# Side-chain requirements for an antibody against a GIY-YIG domain

The target is a bacterial GIY-YIG domain-containing protein, and the binder is an antibody Fv. The site is a largely helical surface bordered by loops and a strand. All structures and binding effects described here are computed rather than measured.

Target sequence: MPYTYILECADGSYYTGSTWNMARRLWEHQEGLGANYTAKRLPVRLVYCEECDRIDTAFQREKQIQGWSRKKKLALIASDMNQLHVLAECQNASHHENLHAD

Starting design: VH: QVQLQQSGPGLVKPSQTLSLTCGISGDSIKKLFALWNWLRQSPSRGLEWLGRTLGYDDESNDYAVSMKSRITINPDTSRNQFSLQLNSVTPEDTAVYYCARKDLLIFGVRPRNVFVWGRGTLVTVSS VL: QSVLTQPPSASGTPGQRVTISCSGSSSVNIGYNLNWYQQVPGKPPKLLIYYNKRRPSGVSDRFSGSKSGTSASLAISGLQSEDEADYYCEALDKKTLSRVFGGGTKLTVL

This is the structural model for those sequences.
């Protein structure tokens, strides 16, 4: 599942990226195996992610967000806090999202 | 509150497969930003990380290089558990085995819940 | 045995400050994300320090972590009898991309 995401770095800066596997990519960043920018500013934490249906859409969205001011990034982060809360606590197997498509 | 409950036989004969199961209560194996780990501890080797699963994607499993040829970790979403299988065991595989959940750092995750350990299960490999 | 080297034992008296070292080769990711664990006999390990120096909530500020080059240290100030335990460092081995543990340090409170 493709994602566009924002990390908050230890120095308070933001890093925007896109990935096929959000959990794997977050782990890579948090181990210092991600981008050089984030590896120099550990720890990093996920503050925003949005699901995309295609990786090229996720990459275009990444480039769009990278051009935004800090204030606009903060507004985006604040607008979707509920999604991170749901993902951090539990995704239940009882919905059609549980289908073994992949 | 998350709890991890391990089950499996405490005695395994050499050359057989060691099989353990970790049941999860108060959380879901499908949790996107959790790493579900197996570890072990013995007097001779101390603490060893064996491997982990991300829950949904078994192609994202990682195993310790020393274990890759013998180990499988399987999530079971229908039973909300994950298993360890270690093939071709020898007496050197005698240890206390732990399952553990580690959370990746995301906004809103409580720091005290970042790493949760099961109680451990002693597995003895002996004839 | 371990790619992370710790002294096998350490000791102190109540009220003292004790330091436990952890040394790795250049292949171990000791400078990015090193953790410290406390283990009381019969219990699983408990996380004390992550990312070299950060404390989870509920861990006393008597515990502190630091690093210098390829070495890291756990310091315990105001030593108390309940601090008697085994202590382990843990980090990524960059060569194998696996988490690895030090051999452990048995802390005795005299």

The prefixes H: and L: mark the binder's heavy and light chains, each numbered sequentially rather than by an antibody scheme. Target residues carry no prefix. Each variant is built on the current lead, initially the starting design, and compared with it.

## 1. H:F33Y + H:F107I

Benchmarked against the starting design, H:F33Y + H:F107I ranks far lower for predicted binding. In CDR-H1, H:F33 packs against M22, A23, L26, L46 and L87; tyrosine loses L26 and L46, perhaps because its hydroxyl suits this nonpolar patch poorly. In CDR-H3, isoleucine trades the contacts of H:F107 with R45, V47 and M81, and its backbone hydrogen bond with L46, for packing on A88. The pose also shifts, so neither substitution can be singled out.

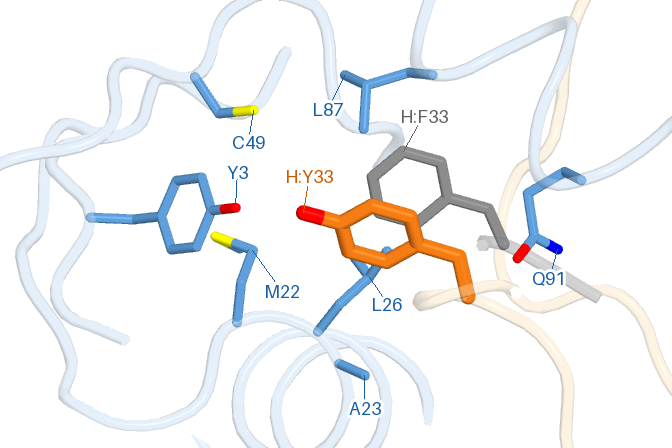
H:F33Y near M22, A23, L26 and L87, with the old side chain gray, the new one orange and target residues blue. Here and below, any dashes link polar atoms that lie close in one sampled model; the text counts only contacts that most of the models share.

## 2. H:F107R + L:R54L

For H:F107R + L:R54L, the model expects binding to rise. Arginine gives up packing on R45 but retains V47, M81 and the L46 backbone bond, and adds a hydrogen bond to the I77 backbone. Its long stem and polar tip plausibly serve both roles. In CDR-L2, leucine only grazes P43, where L:R54 packed. Elsewhere, H:Y56 engages N21 and A23, and H:F33 reaches A88. Both substitutions are carried forward.

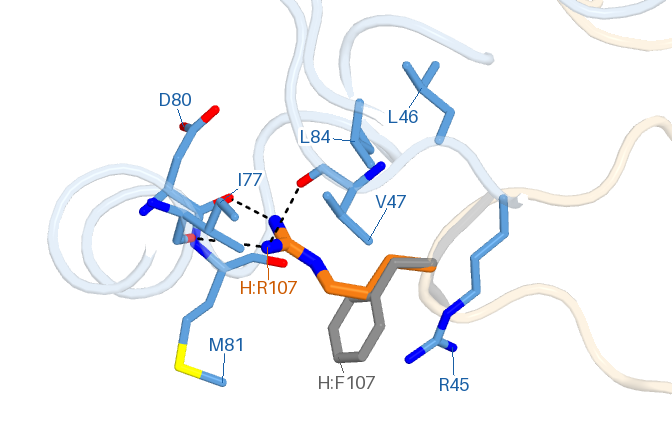
H:F107R with L46, V47, I77 and M81.

## 3. H:L32M + H:S60D

When introduced into the current lead, H:L32M + H:S60D is predicted to improve binding. Methionine preserves leucine's contact with L87. In CDR-H2, aspartate keeps serine's hydrogen bond to N21 and adds packing and a salt bridge with R24. Charge pairing is an attractive explanation, although H:F33 and H:I106 also gain contact with L84. This variant becomes the current lead.

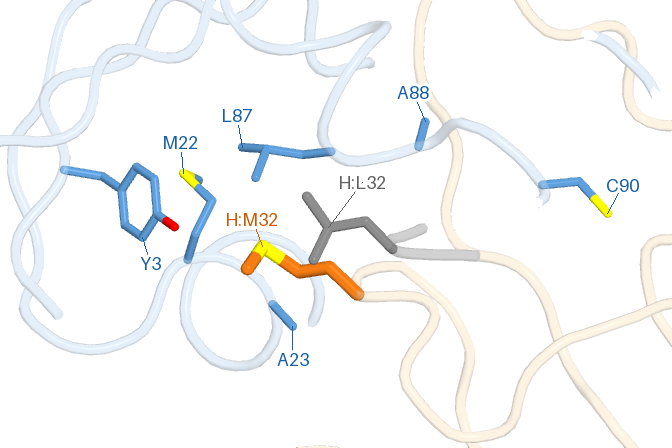
H:L32M with L87, A88 and neighboring target residues.

## 4. H:L104N + L:Y51N

If H:L104N + L:Y51N were made, binding would probably be severely compromised. H:L104 lies against A23, L26 and W27; asparagine loses A23 and places a polar amide beside hydrophobic side chains. L:Y51 packs on Q30 and P43, whereas its shorter replacement makes no stable contact. L:N33 also exchanges E31 for the Q30 backbone. Lost packing in either chain could contribute, and the lead stands.

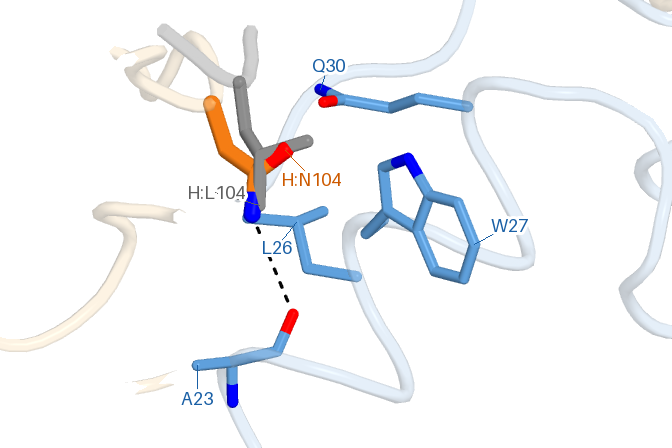
H:L104N with A23, L26, W27 and Q30.

## 5. H:G26S + H:R107N

The complex bearing H:G26S + H:R107N is likely looser than that of the current lead. Serine merely brushes C90, where glycine had no lasting contact. Asparagine keeps the L46 backbone bond and V47 packing, and removes a positive charge near R45, so the local contacts do not explain the decline. H:F33 and H:I106 both lose L84, which may matter more. The pair is discarded.

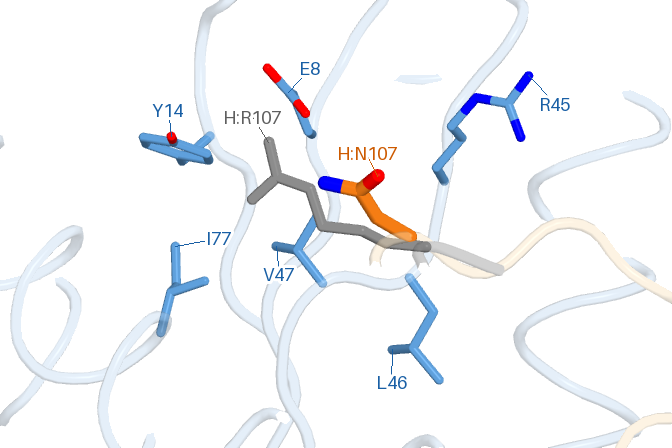
H:R107N with R45, L46, V47 and I77.

## 6. H:L105V + L:L92P

Relative to the current lead, H:L105V + L:L92P ranks much lower for predicted binding. Valine reproduces leucine's packing on Q30 and R45 and its backbone bonds with Q30 and L46. In CDR-L3, proline abandons the packing of L:L92 on W27, E31 and L33, barely reaching E31, and may constrain the loop. The contacts point toward proline without isolating it. Neither substitution is kept.

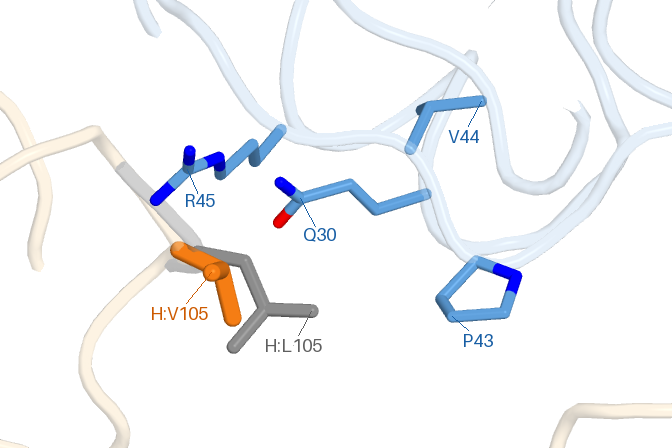
H:L105V with Q30, P43, V44 and R45.

## 7. H:Y56E + H:R112F

With H:Y56E + H:R112F, the model expects binding to fall. Glutamate loses both the N21 hydrogen bond and the A23 packing of H:Y56. Phenylalanine reaches E97, whereas H:R112 had no persistent partner. This peripheral gain apparently fails to offset the losses, which extend to contacts of H:L104 with A23 and of H:F33 and H:I106 with L84. The lead is retained.

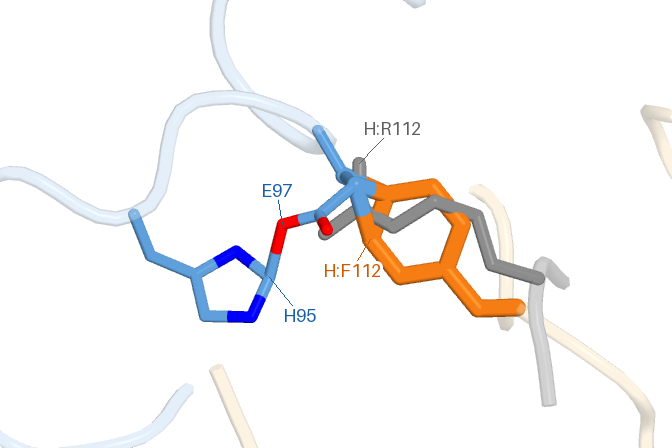
H:R112F with H95 and E97.

## 8. L:Y32F + L:L92H

Introducing L:Y32F + L:L92H impairs predicted binding. In CDR-L1, L:Y32 contacts G32, A39 and L42, but without its hydroxyl the ring keeps only L42. Histidine retains the packing of L:L92 on W27 and L33 while losing E31. Thinner coverage of this region may explain the result, although the L84 contacts also disappear. The variant is set aside.

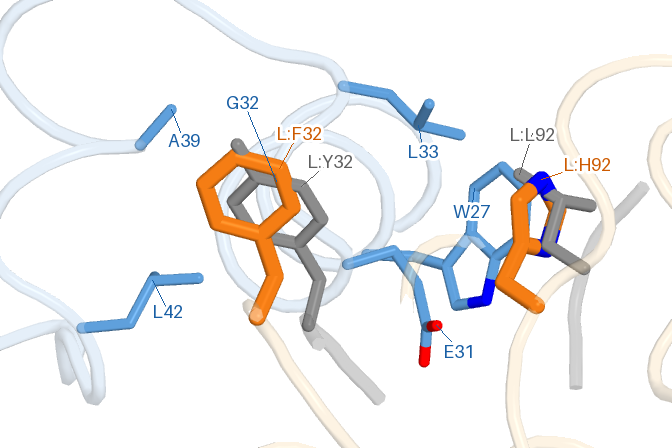
L:Y32F + L:L92H with W27, E31, G32, L33, A39 and L42.

## 9. H:I106H + L:Y51G

Were H:I106H + L:Y51G made, binding would probably be greatly weakened. H:I106 packs on L46 and L84, whereas the more polar histidine leaves these leucines and only skims Q30 and R45. Glycine removes the L:Y51 ring and its contacts with Q30 and P43. Both replacements of L:Y51 thus accompany large predicted losses, though each comes with a CDR-H3 change. The lead is unchanged.

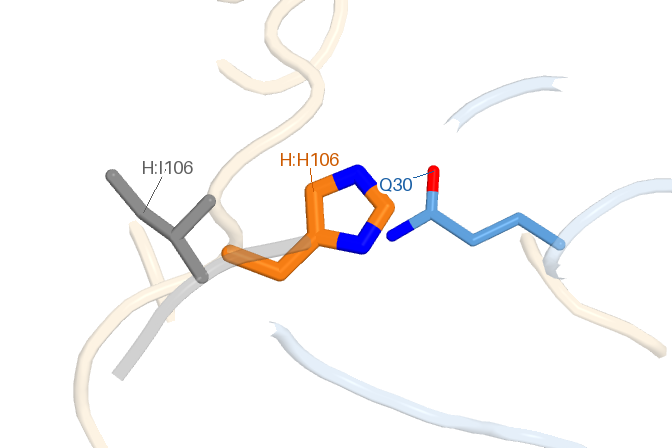
H:I106H near Q30, with the old binder laid onto the new pose.

## 10. H:F33M + H:L35P

The complex formed with H:F33M + H:L35P is likely much looser than with the current lead. H:F33 spans M22, A23, L26, L46, L84, L87 and A88; methionine keeps only M22 and L46, suggesting that hydrophobicity cannot replace the ring's shape. Proline, like H:L35, hardly meets W27, but could distort the neighboring backbone. Neither is adopted.

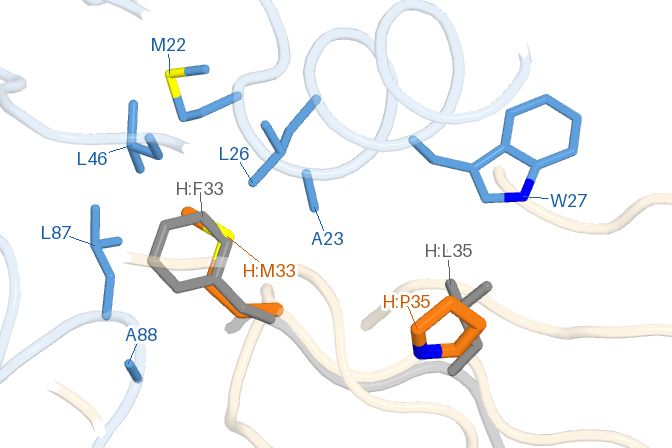
H:F33M + H:L35P with M22, A23, L26, W27, L46 and L87.

## 11. H:G26S + H:L105M

Compared with the current lead, H:G26S + H:L105M ranks lower for predicted binding. Position H:26 has no stable contact before or after. Methionine keeps every interaction of H:L105 and adds P43, while H:F33 loses L84. The contacts offer little explanation, and H:G26S, shared with variant 5, may carry a cost of its own. The lead remains.

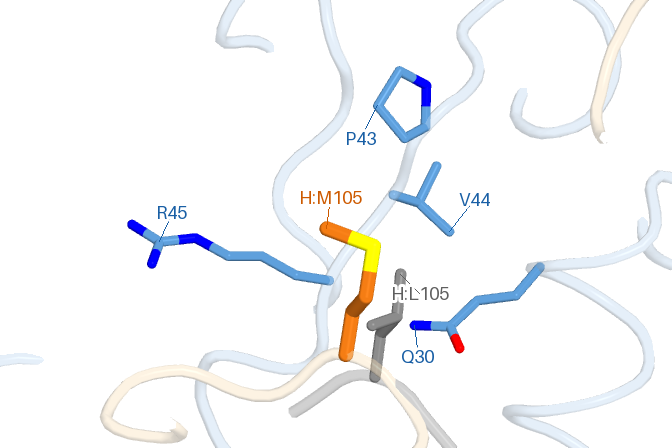
H:L105M with Q30, P43, V44 and R45.

## 12. L:N33S + L:R99T

For L:N33S + L:R99T, the model expects weaker binding. Both original residues engage E31, L:N33 through a hydrogen bond and packing, and L:R99 through a salt bridge. Serine only grazes Q30 and E31, and threonine makes no lasting contact. Depriving the carboxylate of both partners plausibly accounts for the decline, and the pair is dropped.

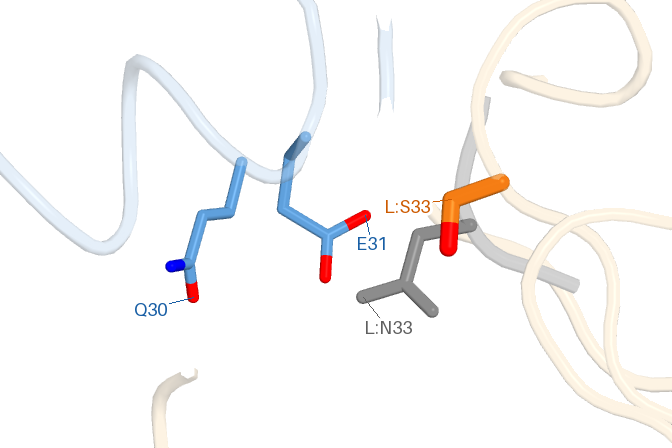
L:N33S with Q30 and E31.

## 13. H:F33R + H:L105E

Placed in the current lead, H:F33R + H:L105E is predicted to impair binding sharply. Arginine leaves the entire patch covered by H:F33 and rests on H85. Glutamate loses the Q30 and R45 packing and both backbone bonds of H:L105, scarcely reaching L87. The cost of burying charged groups probably displaces these residues. The lead is kept.

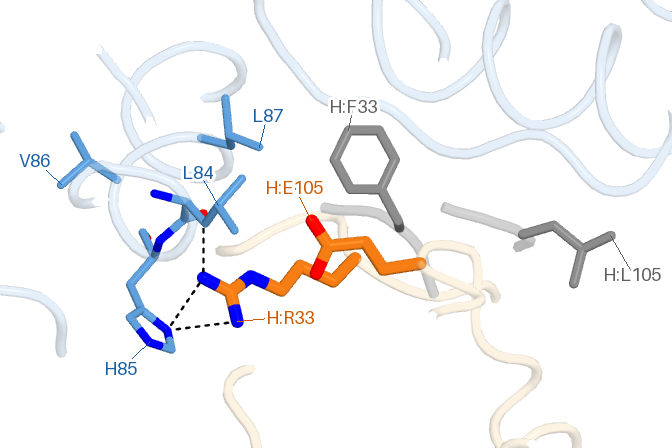
H:F33R + H:L105E near L84, H85, V86 and L87, with the old binder laid onto the new pose.

## 14. L:L97N + L:R99K

If L:L97N + L:R99K were made, binding would probably be little affected. L:L97 makes only glancing contact with L33, as asparagine does with W27 and L33. Lysine preserves the salt bridge with E31, suggesting that either positive side chain can serve at L:99. The variant does not displace the lead.

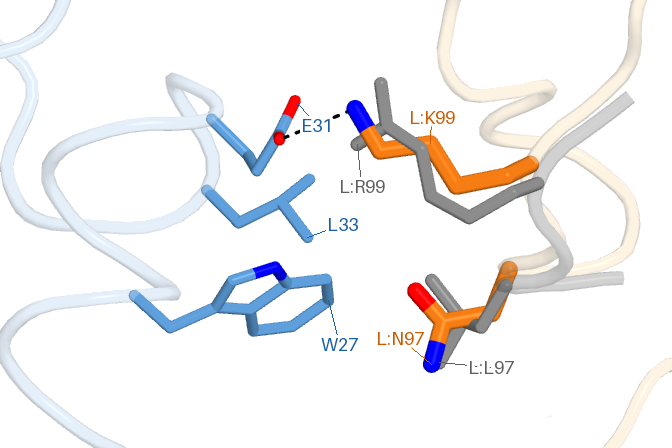
L:L97N + L:R99K with W27, E31 and L33.

## 15. L:Y32Q + L:N33S

The complex bearing L:Y32Q + L:N33S is likely about as tight as that of the current lead. Glutamine loses tyrosine's packing on G32 and A39 but keeps L42 and hydrogen-bonds to the A39 backbone. Serine again gives up the hydrogen bond and packing with E31, this time with L:R99 intact. The comparison implicates the lost salt bridge in variant 12, unless glutamine is compensating here. The lead stands.

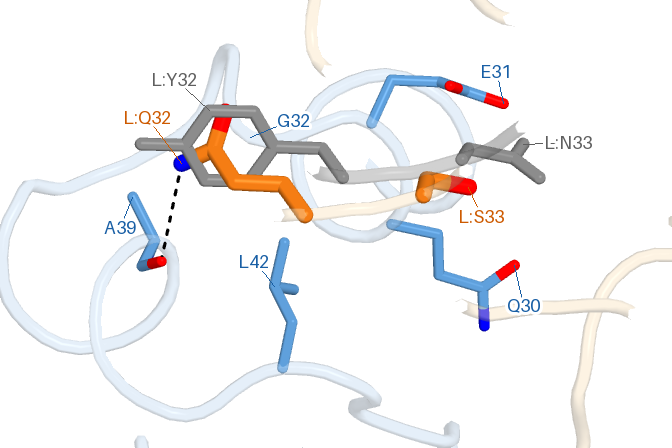
L:Y32Q + L:N33S with Q30, E31, G32, A39 and L42.

## What the target favors

The best design is variant 3, which carries H:L32M, H:S60D, H:F107R and L:R54L. Its predicted binding is far better than that of the starting design, and its interface is modelled with confidence.

Final design: VH: QVQLQQSGPGLVKPSQTLSLTCGISGDSIKKMFALWNWLRQSPSRGLEWLGRTLGYDDEDNDYAVSMKSRITINPDTSRNQFSLQLNSVTPEDTAVYYCARKDLLIRGVRPRNVFVWGRGTLVTVSS VL: QSVLTQPPSASGTPGQRVTISCSGSSSVNIGYNLNWYQQVPGKPPKLLIYYNKLRPSGVSDRFSGSKSGTSASLAISGLQSEDEADYYCEALDKKTLSRVFGGGTKLTVL

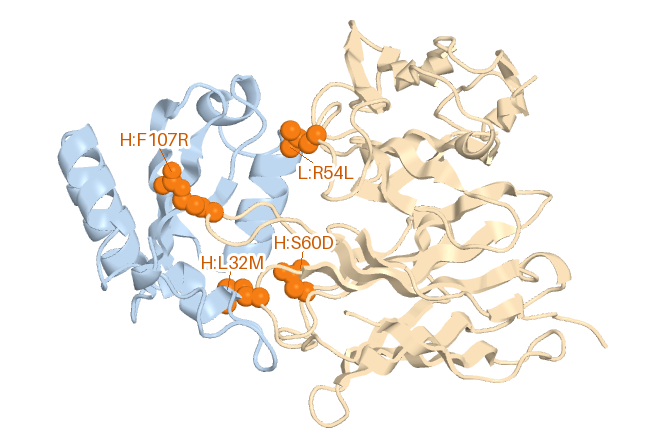
The whole final complex, with the target pale blue, the binder pale orange and side chains that differ from the start as orange spheres.

Because substitutions come in pairs, preferences at single positions are inferences. The predictions favor a hydrophobic center, with phenylalanine at H:33 spanning the patch around M22, L26, L46 and L87, leucine at H:104 against W27, and isoleucine at H:106 against L46 and L84. Leucine at H:105 and a long side chain at H:107, arginine in the best design, accompany backbone pairing with L46.

Around this center, the model favors aspartate at H:60 joining H:D62 opposite R24, tyrosine at H:56 beside N21, and arginine or lysine at L:99 opposite E31. Tyrosine at L:51 and leucine at L:92 supply light-chain packing, whereas L:32, L:33 and L:97 appear to tolerate some polar replacements.

The predictions argue against polar or charged residues in the hydrophobic center, smaller side chains at L:51, proline at H:35 or L:92, serine at H:26, and leaving E31 without a positive partner.